Side-chain preferences of a nanobody designed against a Bacteroidales ATP synthase epsilon chain

The starting design was a 118-residue nanobody that sat against the strands of the ATP synthase epsilon chain from Bacteroidales, using its CDR2 and CDR3 loops with help from CDR1 and the framework. All structures, and the direction of every shift in binding, came from computation and were not checked by experiment. Residues are numbered sequentially along each chain, without an antibody numbering scheme.

Target sequence: MLQLVIVSPSGVVSRTAVEKVSFPGEMGAFTVLQGHAPLVSGLVRGEIVYAADGREERVGIVGGFVKVCRDEVEACVEIDAAKN

Starting design: QVQLQESGGGLVQAGGSLRLSCAASGYSISPYTMGWYRQAPGKEREFVAAIASDGDTFYADSVKGRFTISRDNAKNTVYLQMNSLKPEDTAVYYCAAIDLSESPRFYWGQGTQVTVSS

Folding the sequences together gives this model.
């Protein structure tokens, strides 16, 4: 399981274990699975997508960045207020 | 909580350079991801650059190749070197300390104005 933390200036958005998570990366959308190589990426406007409790969760963002290392996924984002 | 004070802002001609500093007090910045955000009039605050505790750097696409973030943990200070400045870079620049531990949160400075004239 990946340990996913999504934070914004307004607070913690999500802190949960997931099998996968997708990001709107600046070089294109990408998905992180367990065992992913270390990655740093800027994020563009779009949605972060992951599954929790058998339901798909989507977090609308206007930008940010993500760091992946040793199954820890730490995203710092600006939330898209129009989508929330 | 950590307290942050930005400096180095000002008025500069397009194509010019500025170096922002963010001095931290109260706590060491060593465990934090440190960042720069900016807010232009009538716009939402947006990400500019960040540097993780291990030195990994992140940049918004609009500033890549022009801005460089760095940290000096011994001086408890973070820097943003801004080169090739454009009028679109005009904003209040905020330093942030980002605690990604058990209780994730942001700590903010007061901001420093950067104005880039054409």
């Amino acid at each position: 399981m990946l340990q996913l933390v999504i934070v914004s200036p307004s607070g913690v958005v999500s802190r949960t274990a997931v099998e996968k998570v997708s990001f709107p990366g600046e070089m294109g959308a990408f998905t992180v699975l367990q065992g992913h190589a270390p990655l740093v990426s800027g994020l563009v406007r779009g949605e972060i997508v992951y599954a929790a409790d058998g339901r798909e969760e989507r977090v609308g963002i206007v930008g940010g960045f993500v760091k992946v290392c040793r199954d820890e996924v730490e995203a710092c984002v600006e939330i898209d207020a129009a989508k929330n | 909580q950590v307290q942050l004070q930005e400096s180095g802002g000002g008025l500069v001609q397009a194509g010019g350079s500025l170096r922002l500093s963010c001095a931290a007090s109260g706590y060491s910045i060593s465990p934090y991801t440190m960042g720069w955000y900016r807010q232009a009039p009538g716009k939402e605050r947006e990400f500019v650059a960040a540097i993780a505790s291990d030195g990994d750097t992140f940049y918004a696409d609009s500033v890549k190749g022009r801005f460089t973030i760095s940290r000096d943990n011994a001086k408890n200070t973070v820097y943003l070197q801004m080169n090739s400045l454009k009028p679109e870079d005009t904003a209040v620049y905020y330093c942030a300390a980002i605690d990604l531990s058990e209780s994730p949160r942001f700590y903010w400075g007061q901001g420093t104005q950067v104005t880039v004239s054409s």

On one side of the interface, binder T33, F47, A50 and F58 gathered around target F65, while binder D54 and D56 formed salt bridges with target K67. On the other, binder I98, L100, P104, F106 and W108 covered a largely nonpolar surface that included target V7, P9 and C76. Each mutant was made from, and compared with, the running best, which was initially this design.

The first mutant, F106V in CDR3, ranked far worse. The phenylalanine had rested against target V7, S8 and P9, and with valine the binder could not be placed reliably. A short, branched side chain probably could not cover the same surface.

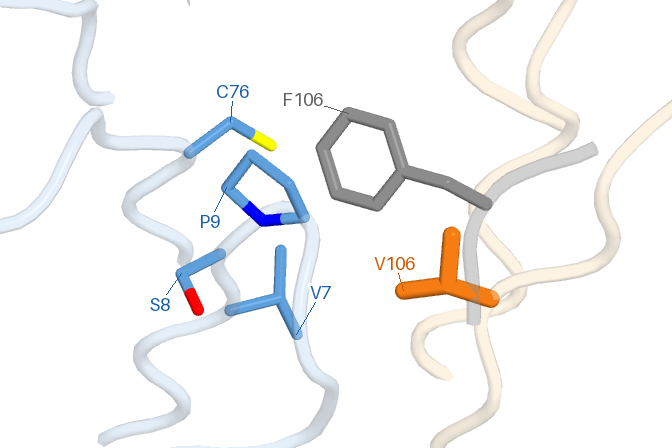
F106V beside target V7, S8, P9 and C76, with the old side chain in gray, the new in orange and target residues in blue. These views use one predicted model apiece and draw its polar contacts as dashes; some don't hold up in repeat predictions, and the text doesn't count them.

F106L also scored far below the starting design, and no dependable binding arrangement emerged. Leucine is hydrophobic and longer than valine, so the surface around target P9 seemed to call for the size or flatness of a ring as well as nonpolar character.

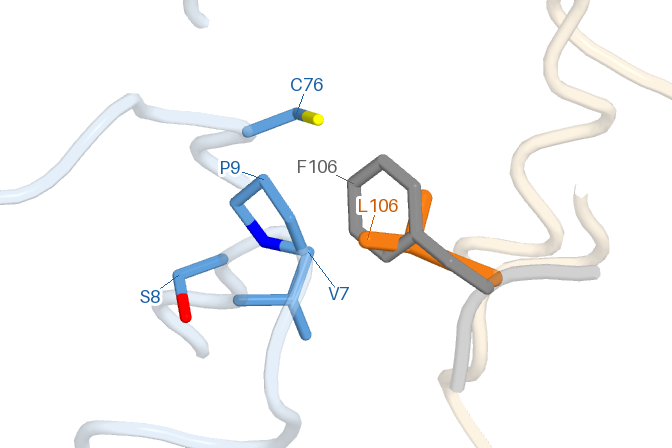
F106L with target V7, S8, P9 and C76.

L100D, elsewhere in CDR3, was strongly disfavored by the calculation. The leucine had lain against target V7, E74 and C76, whereas the mutant had no well-defined position. Aspartate presumably gave up nonpolar contact while bringing a negative charge close to that of target E74.

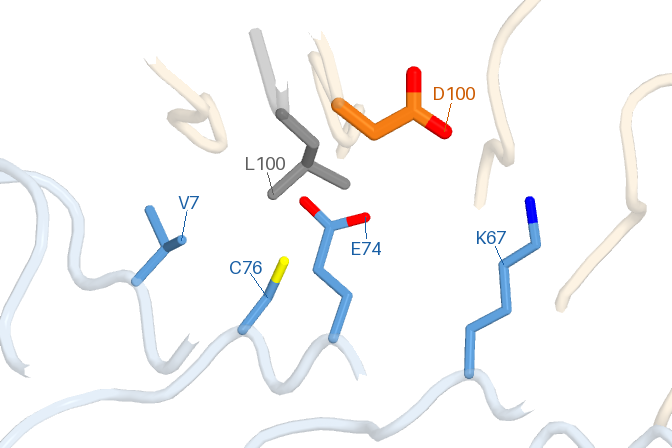
L100D with target V7, K67, E74 and C76.

With F106N, the nanobody was much less likely to bind, by the model. Its placement became uncertain, suggesting that a small polar amide was a poor substitute for the ring over target V7, S8 and P9.

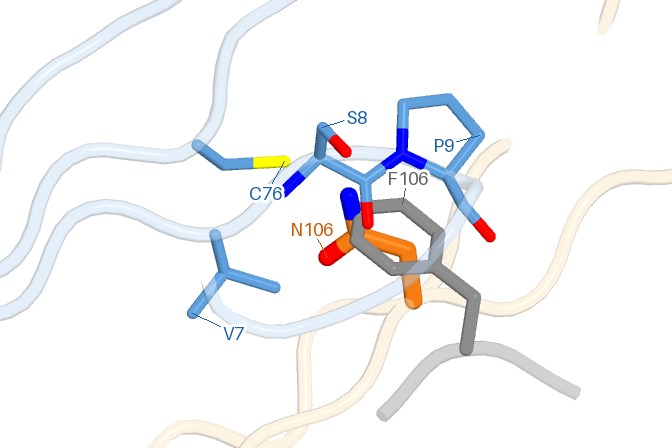
F106N with target V7, S8, P9 and C76.

The CDR2 change D56G ranked worse. The aspartate had touched target V40 and paired with target K67, while glycine made no lasting contact. Binder F58 also lost its contact with K67. These losses apparently outweighed a new contact between binder P104 and target V5.

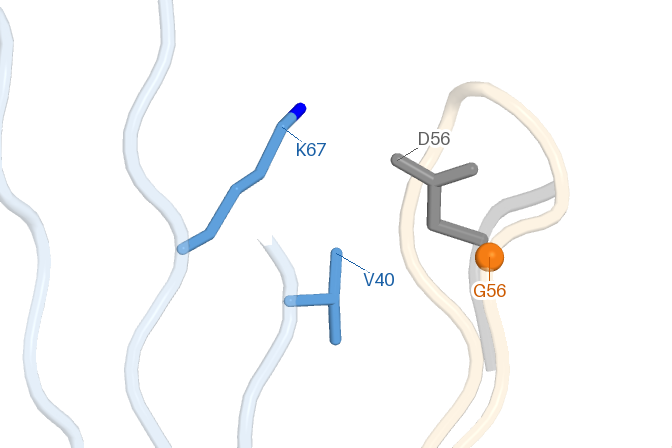
D56G with target V40 and K67.

A50I, also in CDR2, was expected to be a much weaker binder. The alanine methyl group had sat directly against target F65, and the isoleucine mutant yielded no convincing complex. The space between the surrounding aromatic rings may have been too tight for a larger, branched residue.

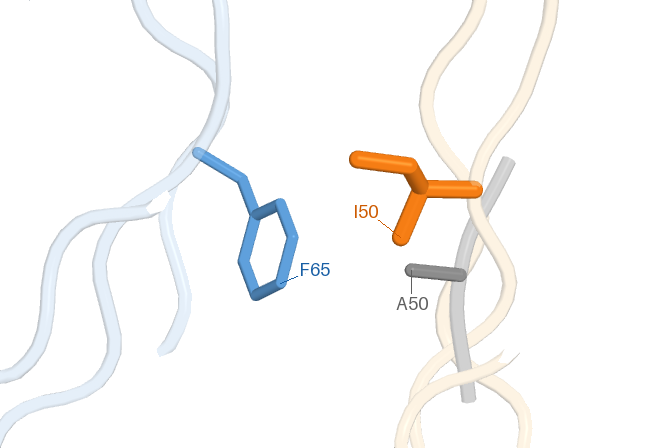
A50I with target F65.

D54Y scored far below the running best. It removed a CDR2 salt bridge to target K67 and left the binding geometry unresolved. The lost charge was a likely cause, although the bulk of tyrosine could also have contributed.

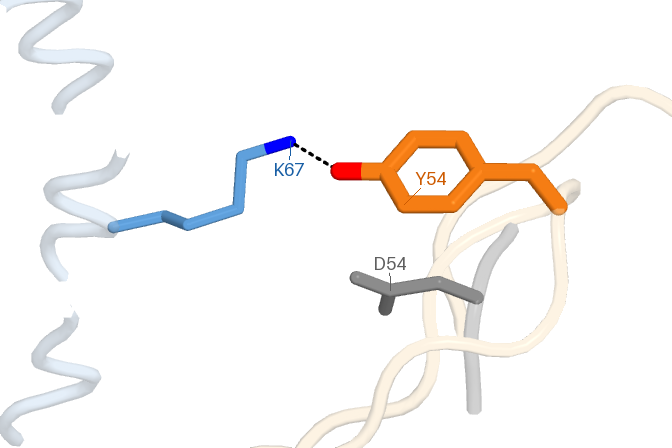
D54Y with target K67.

The calculation strongly disfavored L100P. No reliable arrangement replaced the one in which leucine met target V7, E74 and C76. Proline has less reach and restricts the backbone, and either property could have disturbed the fit of CDR3.

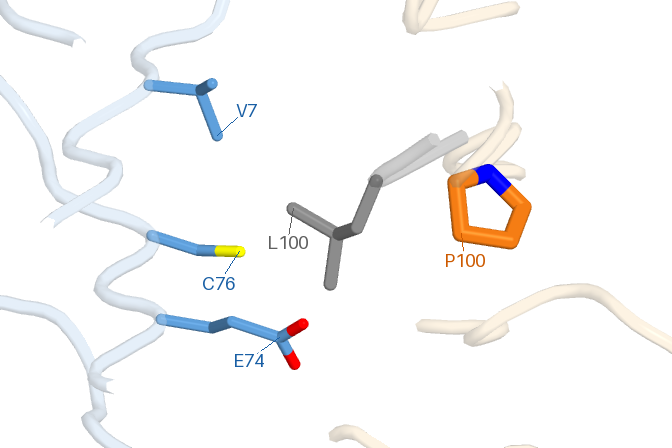
L100P laid onto the earlier design's pose, with target V7, E74 and C76.

S103E ranked about level with the starting design and was not kept. The CDR3 serine had made no persistent contact, and glutamate only grazed target R15. Opposite charges meeting so loosely, probably surrounded by water, seemed to add little.

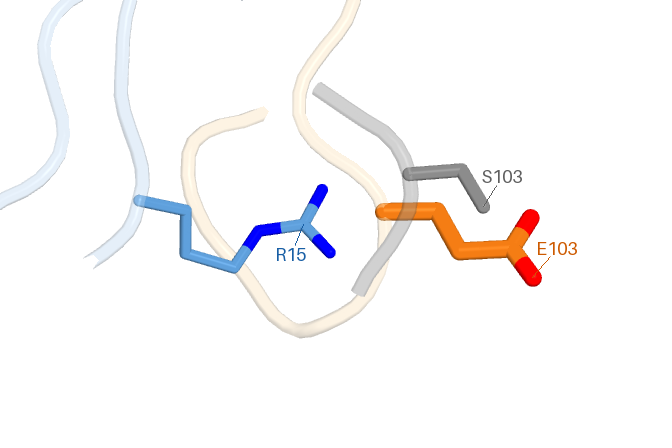
S103E with target R15.

S101G ranked better and became the running best. Serine and glycine alike only brushed target R15, so direct contact did not explain the gain. Elsewhere, binder Y37 met target P9 and binder P104 met target V5, while binder F58 lost contact with target K67. Glycine may have allowed a CDR3 backbone shape that seated the neighboring residues better.

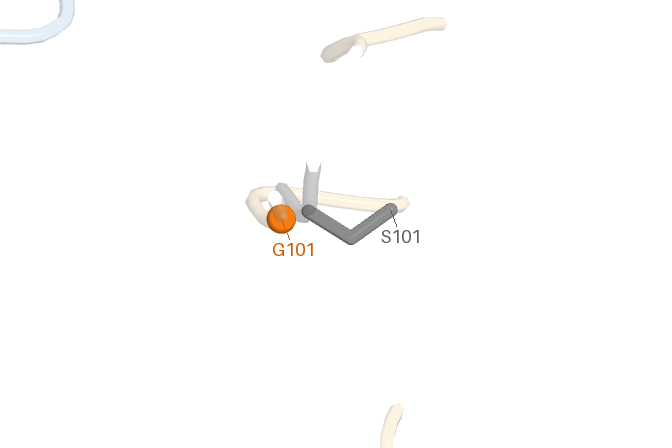
S101G, with no target residue near enough to be drawn.

On this new background, F106G ranked far worse. The ring's contacts with target V7, S8 and P9 gave way to a hydrogen bond between the glycine and S8 backbones, and the binder shifted. Binder Y37 left target P9 and hydrogen bonded to the backbone of target G64 and F65, while binder F47 and A50 came away from F65. The ring thus appeared to help position the whole interface.

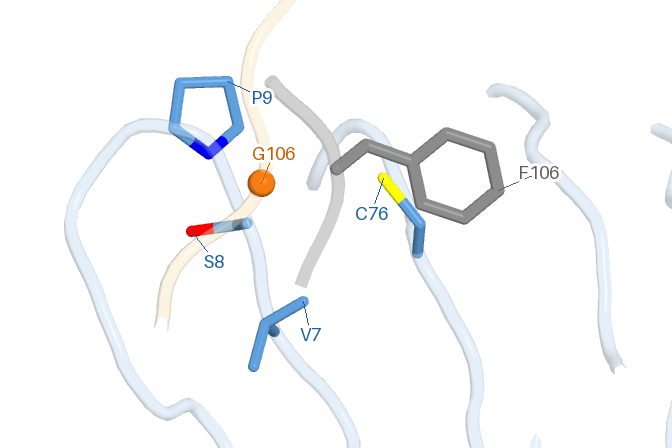
F106G with target V7, S8, P9 and C76, the old binder laid onto the new pose.

G101N scored about the same as the running best, and glycine was retained. Light contact with target R15 became a backbone hydrogen bond, but binder Y37 lost its contact with target P9. These effects may have cancelled. Asparagine also shares some of glycine's tolerance for unusual backbone angles, which could explain why both suited this position.

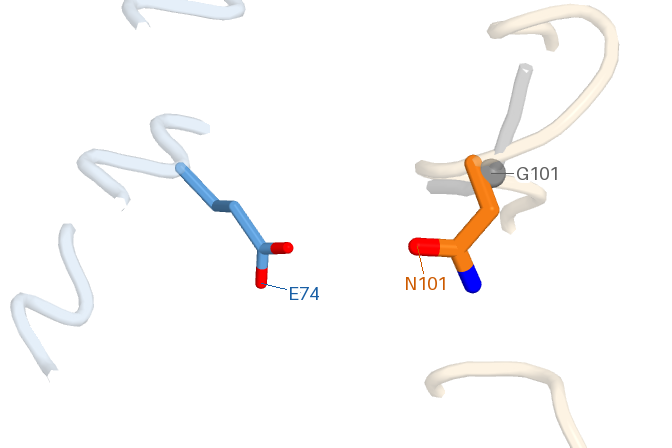
G101N with target E74.

A52W in CDR2 was favored by the calculation and was carried forward with S101G. Alanine had reached only target K67, whereas tryptophan lay against V40, F65 and K67 and hydrogen bonded to target E74. The indole plausibly suited this site because it combines a broad nonpolar face with an NH donor. Binder F58 also gained contact with target S41 and G42, and binder L100 gained a backbone hydrogen bond to target R15. In exchange, binder T33 left target F65, binder D56 left target V40, and the salt bridge from binder K64 to target E26 was lost.

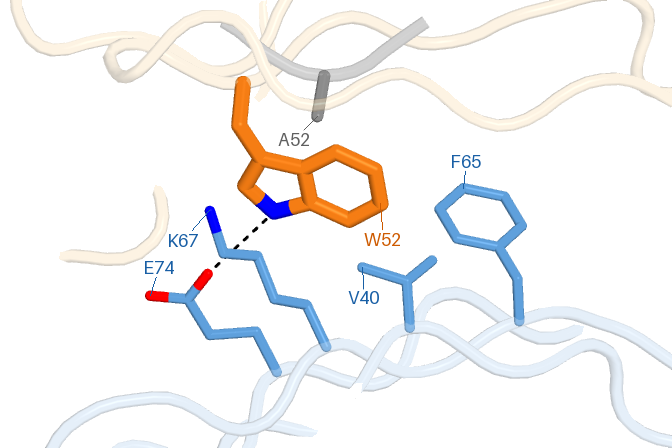
A52W with target V40, F65, K67 and E74.

Adding L100F gave a mutant expected to be a stronger binder, and it became the running best. Phenylalanine kept the contacts with target V7 and E74 and the backbone hydrogen bond to R15, and it extended to target V5. Binder F106 now also touched target C76, and binder D56 settled against target K67. The larger ring probably covered the valine-rich surface more fully than leucine had.

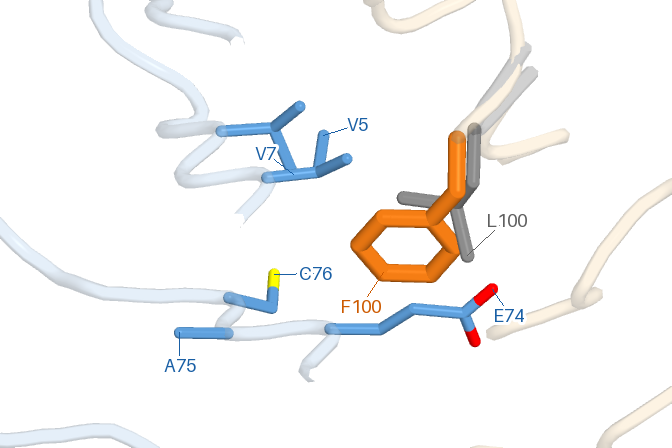
L100F with target V5, V7, E74, A75 and C76.

F106Y was neither favored nor disfavored, so phenylalanine stayed. Tyrosine still covered target V7, S8 and P9 but lost C76, while binder D56 gained contact with target V40 and binder P104 with target R15. Set beside the valine, leucine, asparagine and glycine mutants, this result pointed to the aromatic ring as the feature that mattered.

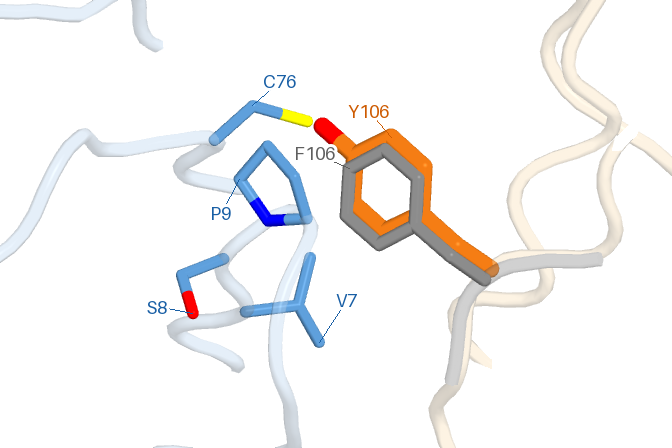
F106Y with target V7, S8, P9 and C76.

F100R made the design less likely to bind, by the model. Arginine formed a salt bridge with target E74 and kept the backbone hydrogen bond to R15, but gave up target V5 and V7. Binder G101 lost a backbone hydrogen bond to target R15, and close packing was lost between binder D56 and target K67 and between binder F106 and target C76. New contacts from binder T33, I98 and P104 did not compensate. Covering the valines seemed to be worth more than pairing with the nearby charge.

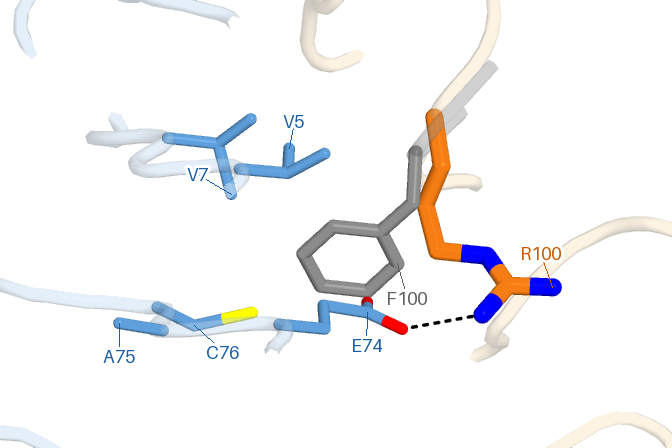
F100R with target V5, V7, E74, A75 and C76.

R105Y ranked alongside the running best and was not adopted. The CDR3 arginine had only skimmed target V7, and tyrosine skimmed V7 and V13. Binder I98 gained contact with target V7 and binder W108 hydrogen bonded to the backbone of target P9, without evident benefit. Position 105 appeared to be peripheral.

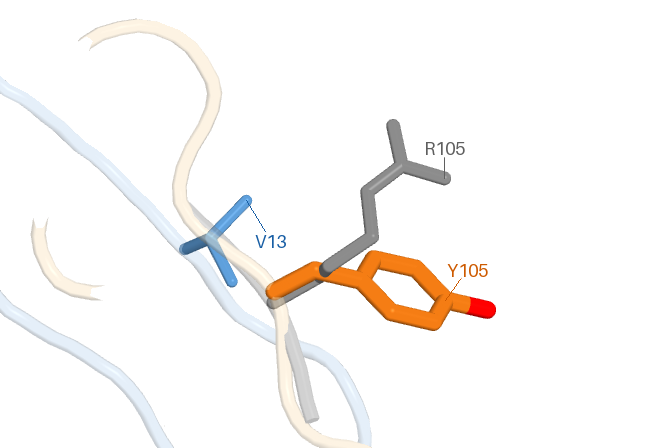
R105Y with target V13.

P104T scored below the running best. Proline had rested on target V5, whereas threonine touched target V12 and hydrogen bonded to R15. The new interactions probably did not repay the loss of the V5 contact, or of the rigidity that proline lent to CDR3.

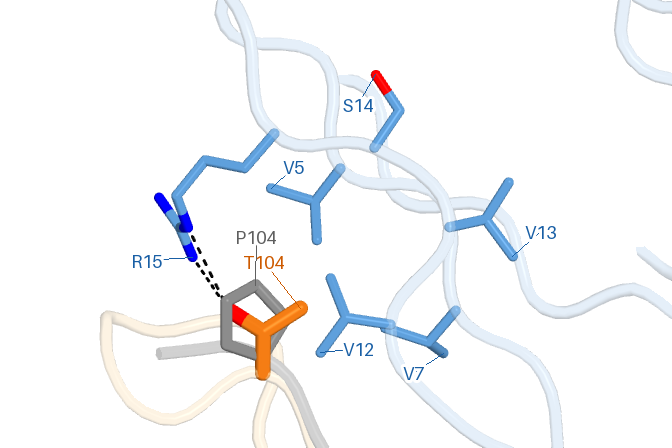
P104T with target V5, V7, V12, V13, S14 and R15.

The best design overall was A52W+L100F+S101G. It ranked far better than the starting design, and its interface was predicted with confidence.

Final design: QVQLQESGGGLVQAGGSLRLSCAASGYSISPYTMGWYRQAPGKEREFVAAIWSDGDTFYADSVKGRFTISRDNAKNTVYLQMNSLKPEDTAVYYCAAIDFGESPRFYWGQGTQVTVSS

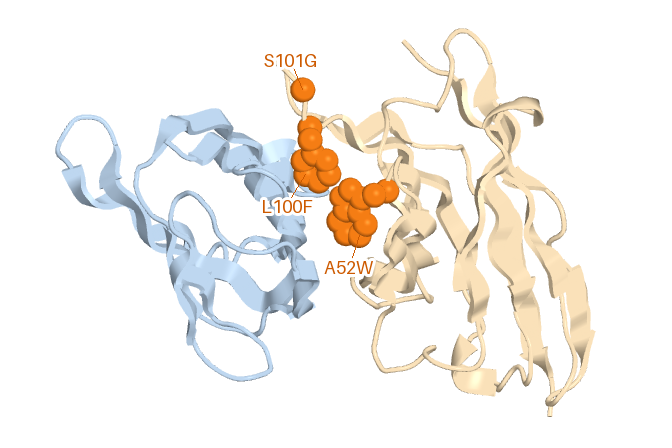
The whole final complex, with the target in pale blue, the binder in pale orange and the side chains that differ from the start as orange spheres.

Taken together, the predictions favored a binder that covered both sides of the site with aromatic side chains. Over target V5, V7, P9 and C76, they favored phenylalanine at binder position 100, phenylalanine or tyrosine at 106, and proline over threonine at 104, with glycine or asparagine at 101 in the same loop. Around target V40, F65 and K67, they favored tryptophan at binder position 52, a small alanine at 50, and aspartates at 54 and 56 to pair with the lysine. Binder Y37, F47, F58 and W108 completed the modelled interface but were not varied.

The changes to avoid, by the same predictions, were removing the ring at binder position 106, placing a charge or proline at 100, adding branched bulk at 50, and giving up either aspartate facing target K67. The changes tried at binder positions 103 and 105 made little difference. A new salt bridge or hydrogen bond did not make up for lost nonpolar coverage at positions 100, 104 or 106, whereas tryptophan at 52, which added a hydrogen bond and coverage together, was favored.